# Reshaping a nanobody against a Bacillales adenylate cyclase

The nanobody studied here covers a patch of a Bacillales adenylate cyclase made of a helix near the C-terminus, the loop leading into it, and neighboring strands and loops. This surface mixes hydrophobic side chains with charged ones. All structures and effects on binding come from computer modelling, not measurement.

Target sequence: MSQELEIEFKNILTPDEFFRLLNELSLTEDSFVTQVNDYFDTESFALKERQSALRIRHKLDRYTLTLKEPHPDGILETHQSLSSYEMQQFKEQQQLPEGDVKTALLQYGVVIDQLNHLGSLTTKRAELPWRSGLLVLDENQYLTITDYELEFEAKEYHKGKQHFEELLQHFSITTRPTLTKIQRFFEAATLL

Starting nanobody: QVQLQESGGGLVQPGGSLRLSCAASGSVDDIVGIGWYRQDPGKGRELVALILVDVILLYAGSVKGRFTISRDNAKNTVYLEMSSLKPEDTAVYYCNAEVAGEGGGYTEFWGQGTQVTVSS

Predicted starting complex, target first:
């Protein structure tokens, strides 16, 4: 199945909170894997207007195209693997092979050859199993900015929210408003 | 709804300092970005400094190192400390708040503006 429902909770971290969590969770540099996200949308921001996002993630020599869409119970993610050649054809020629993401984009009425590269965001990510889900620590780099965030991918919304809030309180992490990585990229790009 | 009230503008000599204040009221817990824009007559507004998601401080290249943005959470007030002011910093300075909306979008709210004039 190339689709999954992702239930996640997110909080921005200060550098002090991030490094304190690394220490408390016994995470080291070797715990992190680097990934690069390239984001795409039309000139009219057709995906942004639908609270959706399209990305290619390069991780461990693999390219994954992902469409993220809002869902009442979380985020619906549709995945499609790309070869290096297919990734290049999409970035350079706006050509996309058949697959679940292409199908979903066409159902939106998105014209594939109108999709433009918006920019790149590099993430150093550590993941660990926690409370029947996945706890994720990110150090993100985009433009001239480095930021840090904590994510929790849960199996169930209500219990997941409770566990995440308990974790933030346990580590004395301030609850903060969230924006997606692509939204933060846009805000920074407008400034710089 | 968010209401923004700027103060602290005025006339200052080159090399001088000013502190601008922006008091926020209303639905302030939903603010995802708050900061300052400036505008010369006949030109568009230029983003000067921004506090994004309470943590990320962003500055325009032209003011980096001279201006400092900060927030007093107890007073819901954002400050712009301006030092080493230059004639080209002359502008109307506007406070701007971005508030998270339904569906992941956001709405902007603006203050009335405060004039900063740098001249000998």
């Amino acid at each position: 199945m190339s689709q999954e429902l992702e239930i996640e909770f997110k909080n921005i971290l200060t550098p002090d909170e991030f490094f304190r969590l690394l220490n408390e969770l016994s995470l080291t540099e070797d715990s992190f894997v680097t990934q690069v996200n390239d984001y795409f949308d039309t000139e009219s921001f057709a995906l942004k207007e639908r609270q959706s996002a399209l990305r290619i993630r390069h991780k461990l020599d693999r390219y994954t195209l992902t469409l993220k869409e809002p869902h009442p119970d979380g985020i619906l993610e549709t995945h499609q693997s790309l070869s290096s050649y297919e990734m290049q054809q999409f970035k350079e020629q706006q050509q996309l092979p058949e697959g679940d993401v292409k199908t979903a984009l066409l159902q939106y009425g998105v014209v594939i050859d109108q999709l433009n590269h918006l920019g790149s965001l590099t993430t150093k990510r550590a993941e660990l199993p926690w409370r029947s889900g996945l706890l994720v620590l990110d150090e993100n780099q985009y433009l001239t900015i480095t930021d840090y965030e904590l994510e929790f991918e849960a199996k169930e919304y209500h219990k997941g929210k409770q566990h995440f809030e308990e974790l933030l309180q346990h580590f004395s992490i301030t609850t903060r408003p969230t924006l997606t990585k692509i939204q933060r990229f846009f805000e920074a790009a407008t400034l710089l | 709804q968010v209401q923004l009230q700027e103060s602290g503008g005025g006339l200052v000599q080159p090399g001088g300092s000013l502190r601008l204040s922006c008091a926020a009221s209303g639905s302030v817990d939903d603010i995802v970005g708050i900061g300052w824009y400036r505008q010369d007559p006949g030109k568009g507004r230029e983003l000067v400094a921004l506090i994004l998601v309470d943590v990320i401080l962003l500055y325009a290249g032209s003011v980096k190192g001279r201006f400092t943005i900060s927030r007093d959470n107890a007073k819901n007030t954002v400050y712009l400390e301006m030092s080493s002011l230059k004639p080209e910093d002359t502008a109307v300075y506007y406070c701007n708040a971005e508030v998270a909306g339904e569906g992941g979008g956001y709405t902007e709210f603006w203050g009335q503006g405060t004039q900063v004039t740098v001249s000998s």

Numbering runs sequentially along each chain and follows no antibody scheme. Each variant is built on, and compared with, the best design so far, called the working design. Swapped residues always belong to the binder, and the partners they touch to the target.

## 1. Position 58

The variant has asparagine in place of Leu58, a CDR2 residue resting against the target's Ile145, Ala188 and Leu191. In our computational screen, this swap is predicted to weaken binding, so leucine stays. The model cannot place the variant reliably, probably because a polar amide suits this hydrophobic patch poorly.

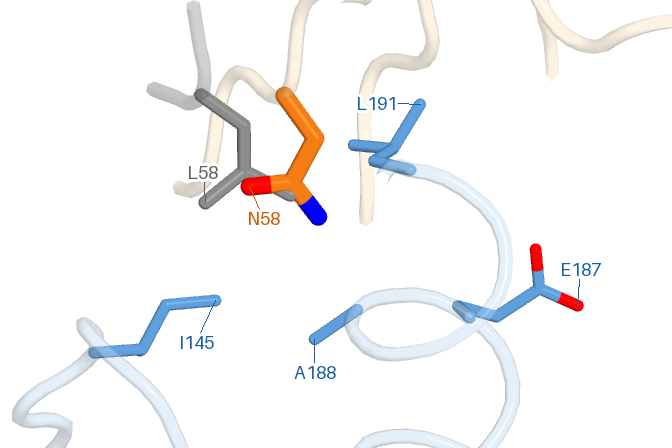
Asparagine (orange) in place of Leu58 (gray), with target residues Ile145, Ala188 and Leu191 in blue. Dashes in these pictures mark polar contacts in a single prediction; only those that persist from model to model count as bonds in the text.

## 2. Positions 50, 53, 54 and 103

In CDR2, isoleucine replaces Leu50, proline Val53 and threonine Asp54; in CDR3, leucine replaces Gly103. Val53 lies against the target's Ile12 and Leu179, and Asp54 against Pro177, while the other two only graze the surface. From what the model says, the combination likely diminishes binding, and it is dropped. No dependable pose emerges. Proline may distort CDR2, but no swap is isolated.

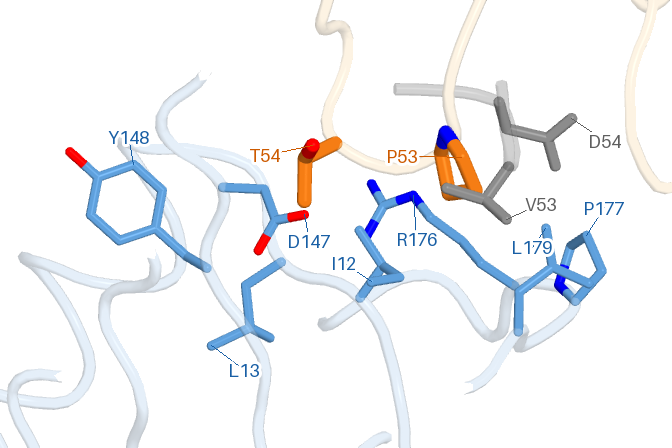
Proline at 53 and threonine at 54, laid onto the earlier pose near target Ile12, Pro177 and Leu179.

## 3. Position 104

Glutamine stands in place of CDR3's Gly104, whose backbone hydrogen-bonds to the target's Gln183. The variant is predicted to perform on par with the working design, so glycine stays. Glutamine keeps that bond, adds one to Thr180 and touches Gln51 and Ser52. These extra contacts bring no evident benefit.

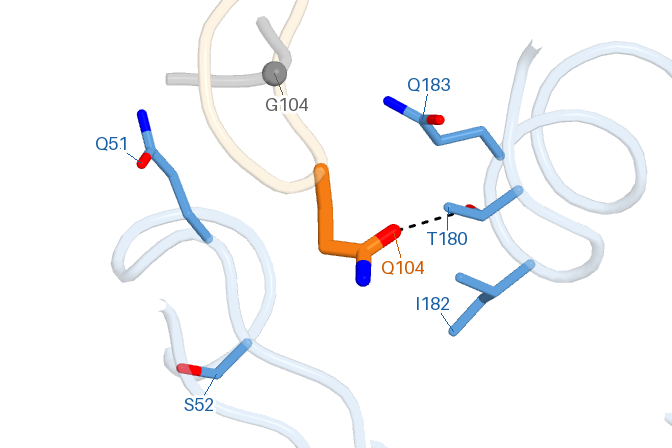
Glutamine in place of Gly104, with target Gln51, Ser52, Thr180 and Gln183.

## 4. Positions 29, 30, 98 and 105

Serine replaces Asp29 and asparagine Asp30 in CDR1, while lysine replaces Glu98 and alanine Gly105 in CDR3. Glu98 sits near the like-charged target Glu187; the others make no steady contact. Carrying these swaps, the binder is greatly improved in predicted binding and becomes the working design.

Lys98 forms a salt bridge with Glu187, Ala105 touches Gln51, and positions 29 and 30 still lack steady partners. Turning repulsion into attraction is a plausible explanation, although the swaps are not tested separately.

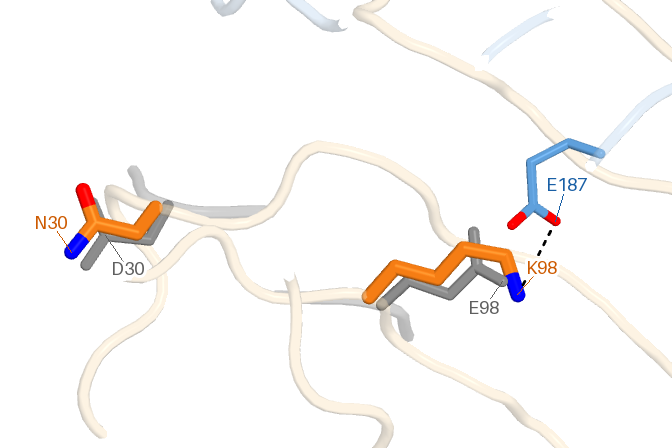
Lysine in place of Glu98 and asparagine in place of Asp30, with target Glu187.

## 5. Positions 32, 59 and 104

This variant has isoleucine in place of Val32, proline in place of Tyr59 and lysine in place of Gly104. Val32, in CDR1, leans on the target's Pro177 and Leu179, Tyr59 brushes Leu191, and Gly104 bonds to Gln183. The screen predicts much weaker binding, and the swaps are discarded. The model finds no trustworthy placement. Crowding at 32 or backbone strain from proline could each contribute.

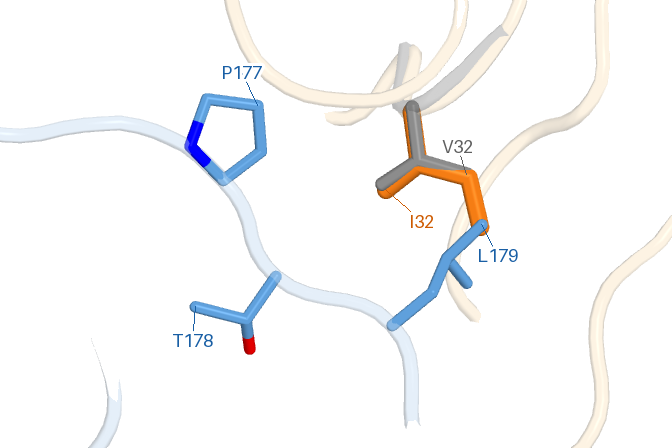
Isoleucine in place of Val32, laid onto the earlier pose beside target Pro177, Thr178 and Leu179.

## 6. Position 52

Phenylalanine takes the place of CDR2's Leu52, which rests against the target's Glu187. By the model's account, this likely diminishes binding sharply, so it is not kept. The pose becomes uncertain, perhaps because a rigid ring adds bulk without offering the nearby charges a polar partner.

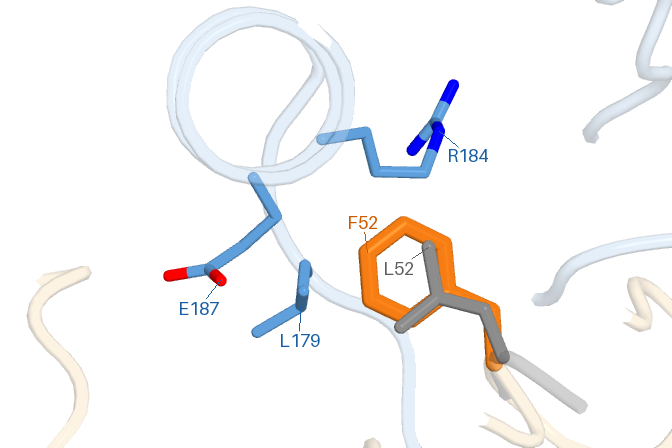
Phenylalanine in place of Leu52, with target Leu179, Arg184 and Glu187.

## 7. Position 102

Arginine stands in place of Glu102, a CDR3 residue that just reaches the target's Gln51. The variant is expected to perform about as well as the working design, and glutamate stays. Arginine only skims Gln51 and Pro72, apparently finding no partner for its charge in this pose.

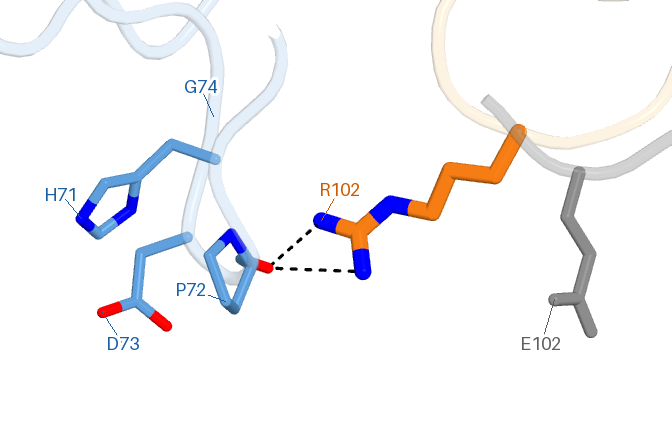
Arginine in place of Glu102, near target Pro72 and Asp73.

## 8. Position 28

Threonine takes the place of Val28, a CDR1 residue with no lasting target contact. With this swap, the binder is essentially unchanged in predicted binding, so valine remains. Threonine makes no steady contact either, which likely explains the indifference.

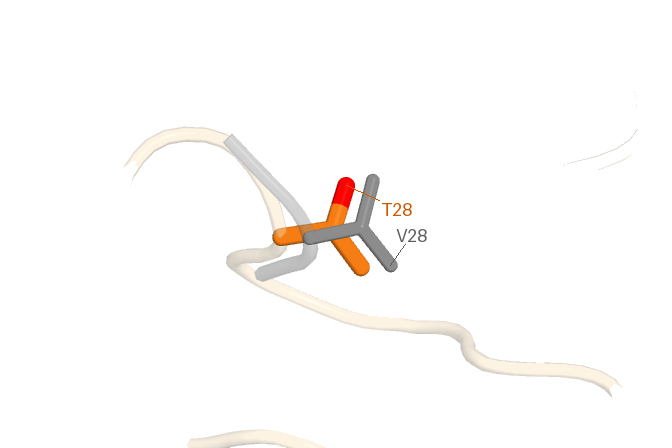
Threonine in place of Val28, with no target residue close enough to draw.

## 9. Position 52

The variant has arginine in place of Leu52, the neighbor of target Glu187. Our screen predicts stronger binding, and this becomes the working design.

Arg52 forms salt bridges with Asp147 and Glu187, and hydrogen-bonds to Tyr142 and the backbone of Arg184. These bonds seem to outweigh having Arg184's positive charge nearby. The pose also shifts: the binder's Asp54 now pairs with target Arg176, and Val53 moves onto that arginine, leaving Ile12, Thr178 and Leu179.

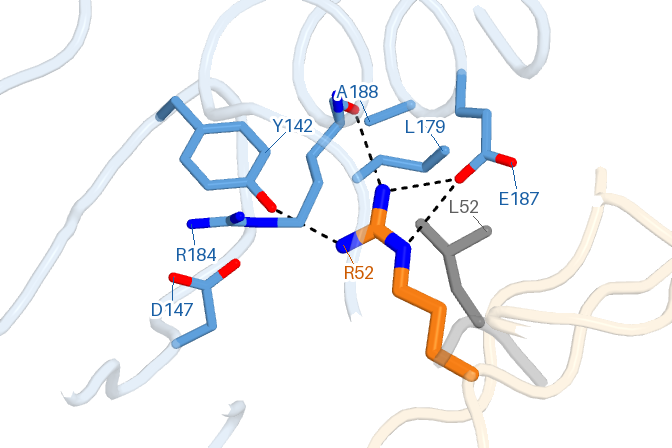
Arginine in place of Leu52, with target Tyr142, Asp147, Arg184 and Glu187.

## 10. Positions 32, 54, 58 and 98

Histidine replaces Val32, alanine Asp54, methionine Leu58 and phenylalanine Lys98. Val32 lies along the target's Pro177 to Leu179, Leu58 meets Ile145 and Leu191, and Asp54 and Lys98 pair with Arg176 and Glu187 respectively. The model indicates that this set likely diminishes binding greatly, and it is set aside.

The pose moves, both salt bridges vanish, and the binder's Met58 and Leu47 are left without contact to Leu191. His32 hydrogen-bonds to Glu187 and the Pro177 backbone, but this apparently cannot offset the combined losses.

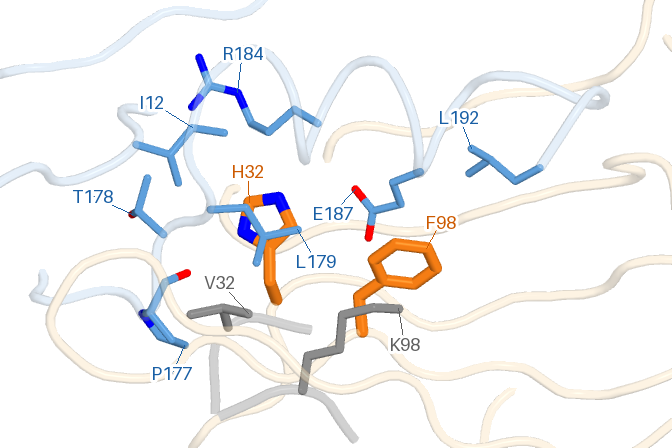
Histidine in place of Val32 and phenylalanine in place of Lys98, with target Pro177, Leu179, Arg184 and Glu187.

## 11. Position 102

Arginine again stands in place of Glu102, which now hydrogen-bonds to the target's Tyr157. The variant is predicted to outperform the working design and takes over that role.

Arg102 forms a salt bridge with Asp73, bonds to the Pro72 backbone and lies against Tyr157. The shift that came with Arg52 probably brought these partners within reach, so a neutral swap can be worth revisiting once the pose changes.

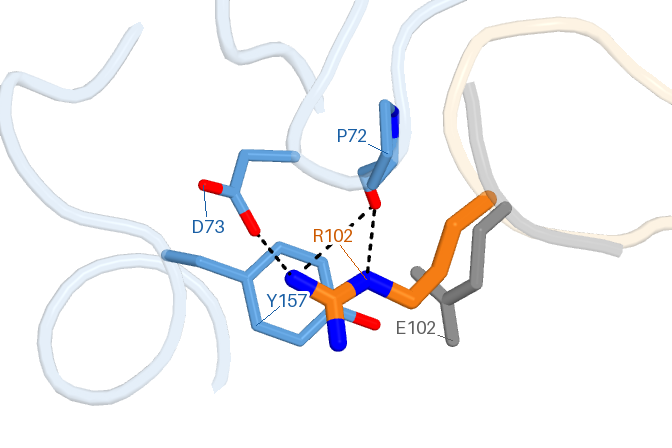
Arginine in place of Glu102, with target Pro72, Asp73 and Tyr157.

## 12. Position 32

Alanine takes the place of Val32, which touches the target's Pro177, Thr178 and Leu179. Carrying it, the binder is about the same in computed binding, and valine stays. Alanine reaches the same residues, suggesting that a methyl group suffices here.

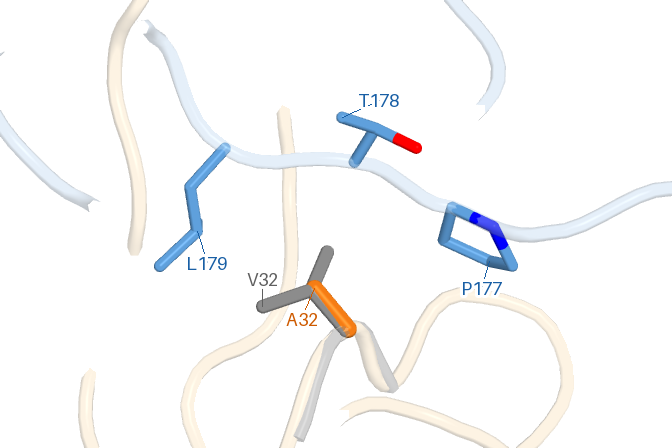
Alanine in place of Val32, with target Pro177, Thr178 and Leu179.

## 13. Positions 53, 54, 55 and 102

Tryptophan replaces Val53, tyrosine Asp54, phenylalanine Val55 and tyrosine Arg102. The three CDR2 residues meet the target's Arg176, with Val55 also touching Ile12 and Thr14, while Arg102 pairs with Asp73. In the screen, these swaps are predicted to weaken binding, and none is kept.

Trp53 gains contacts and Phe55 retains valine's, but Tyr54 has no steady partner and Tyr102 merely rests on Gly74 and Tyr157. Salt bridges to Arg176 and Asp73 are lost, as is the one from the binder's Arg52 to Asp147. Aromatic bulk seems a poor substitute for paired charges.

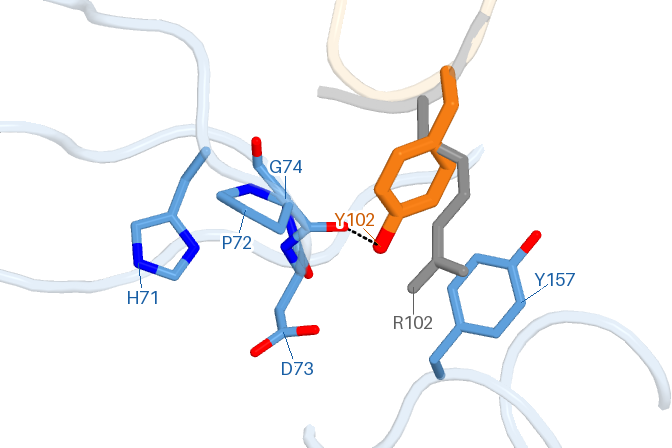
Tyrosine in place of Arg102, with target Asp73, Gly74 and Tyr157.

## 14. Position 104

Glutamine is tried again in place of Gly104, still bonded through its backbone to target Gln183. According to the model, it likely has no real effect on binding, so glycine remains. Glutamine keeps that bond, touches Ile75 and Thr180, and bonds to the Gln51 backbone. The binder's Tyr106 loses its own bond to Gln51, so gain and loss may cancel.

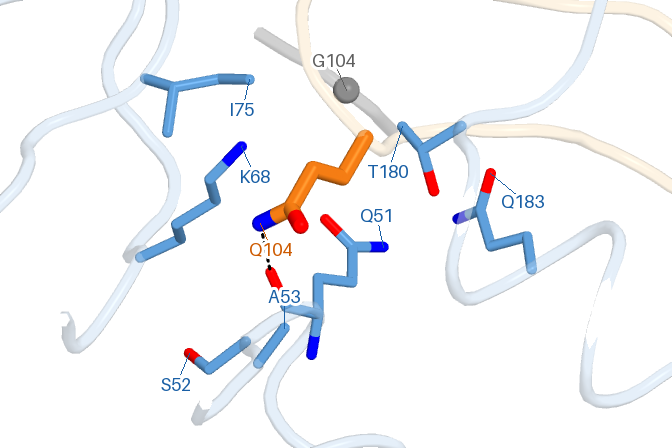
Glutamine in place of Gly104, with target Gln51, Ile75, Thr180 and Gln183.

## 15. Positions 32, 33 and 100

The variant has alanine in place of Val32, threonine in place of Gly33 and valine in place of Ala100. Val32 lines the target's Pro177 to Leu179, Gly33 has no steady partner, and CDR3's Ala100 grazes Thr178. It is predicted to perform better than the working design, and all three swaps are adopted.

Ala32 keeps valine's contacts, Thr33 hydrogen-bonds to Glu187, and Val100 settles against Pro177 and Leu179. Since alanine alone was neutral, the gain probably involves position 33, position 100 or both, perhaps helped by the room alanine leaves.

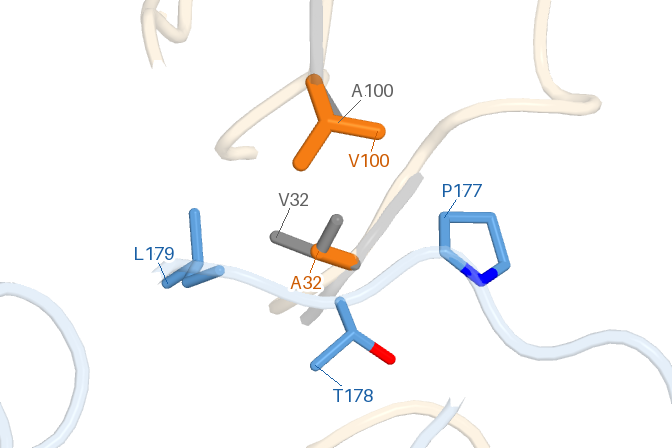
Alanine in place of Val32 and valine in place of Ala100, with target Pro177, Thr178 and Leu179.

## 16. Position 52

Tyrosine takes the place of Arg52, which bridges the target's Asp147 and Glu187 and bonds to Tyr142 and the Arg184 backbone. Carrying tyrosine, the binder is impaired in predicted binding, so arginine stays.

Tyr52 hydrogen-bonds to Glu187 and touches Leu179 and Arg184, but the salt bridges are gone, and the binder's Thr33 loses Glu187. An uncharged ring apparently cannot replace arginine's network.

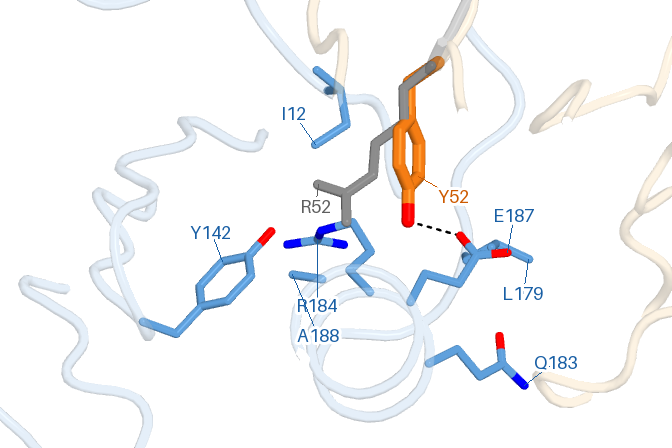
Tyrosine in place of Arg52, with target Tyr142, Leu179, Arg184 and Glu187.

## What this target wants from a binder

The best design is variant 15, predicted to bind far better than the start, with a confidently modelled interface.

Final nanobody: QVQLQESGGGLVQPGGSLRLSCAASGSVSNIATIGWYRQDPGKGRELVALIRVDVILLYAGSVKGRFTISRDNAKNTVYLEMSSLKPEDTAVYYCNAKVVGRGGAYTEFWGQGTQVTVSS

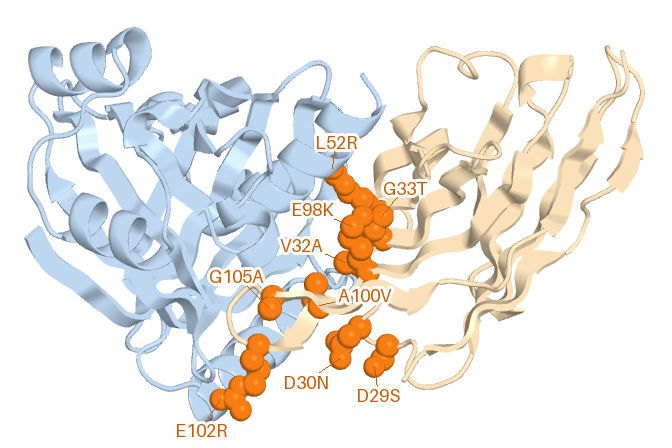
The final complex, with the target pale blue, the binder pale orange and side chains that differ from the start as orange spheres.

The predictions favor matched charges. Binder Arg52 and Lys98, joined by Thr33, engage the target's Glu187, and Arg52 also reaches Asp147. Binder Arg102 pairs with target Asp73, and binder Asp54 with target Arg176. The evidence is firmest for the arginines at 52 and 102, each tested alone.

They also favor modest hydrophobic side chains: the binder's Ala32 and Val100 against the target's Pro177 and Leu179, and binder leucines 47, 50 and 58 around target Leu191. Glycine suffices at binder position 104, which holds target Gln183 through its backbone.

The modelling argues against aromatic rings at binder position 52 and a polar amide at 58. Less certainly, because these were only compared in combinations, it disfavors an acid at 98, prolines in CDR2 and trading salt bridges for bulk.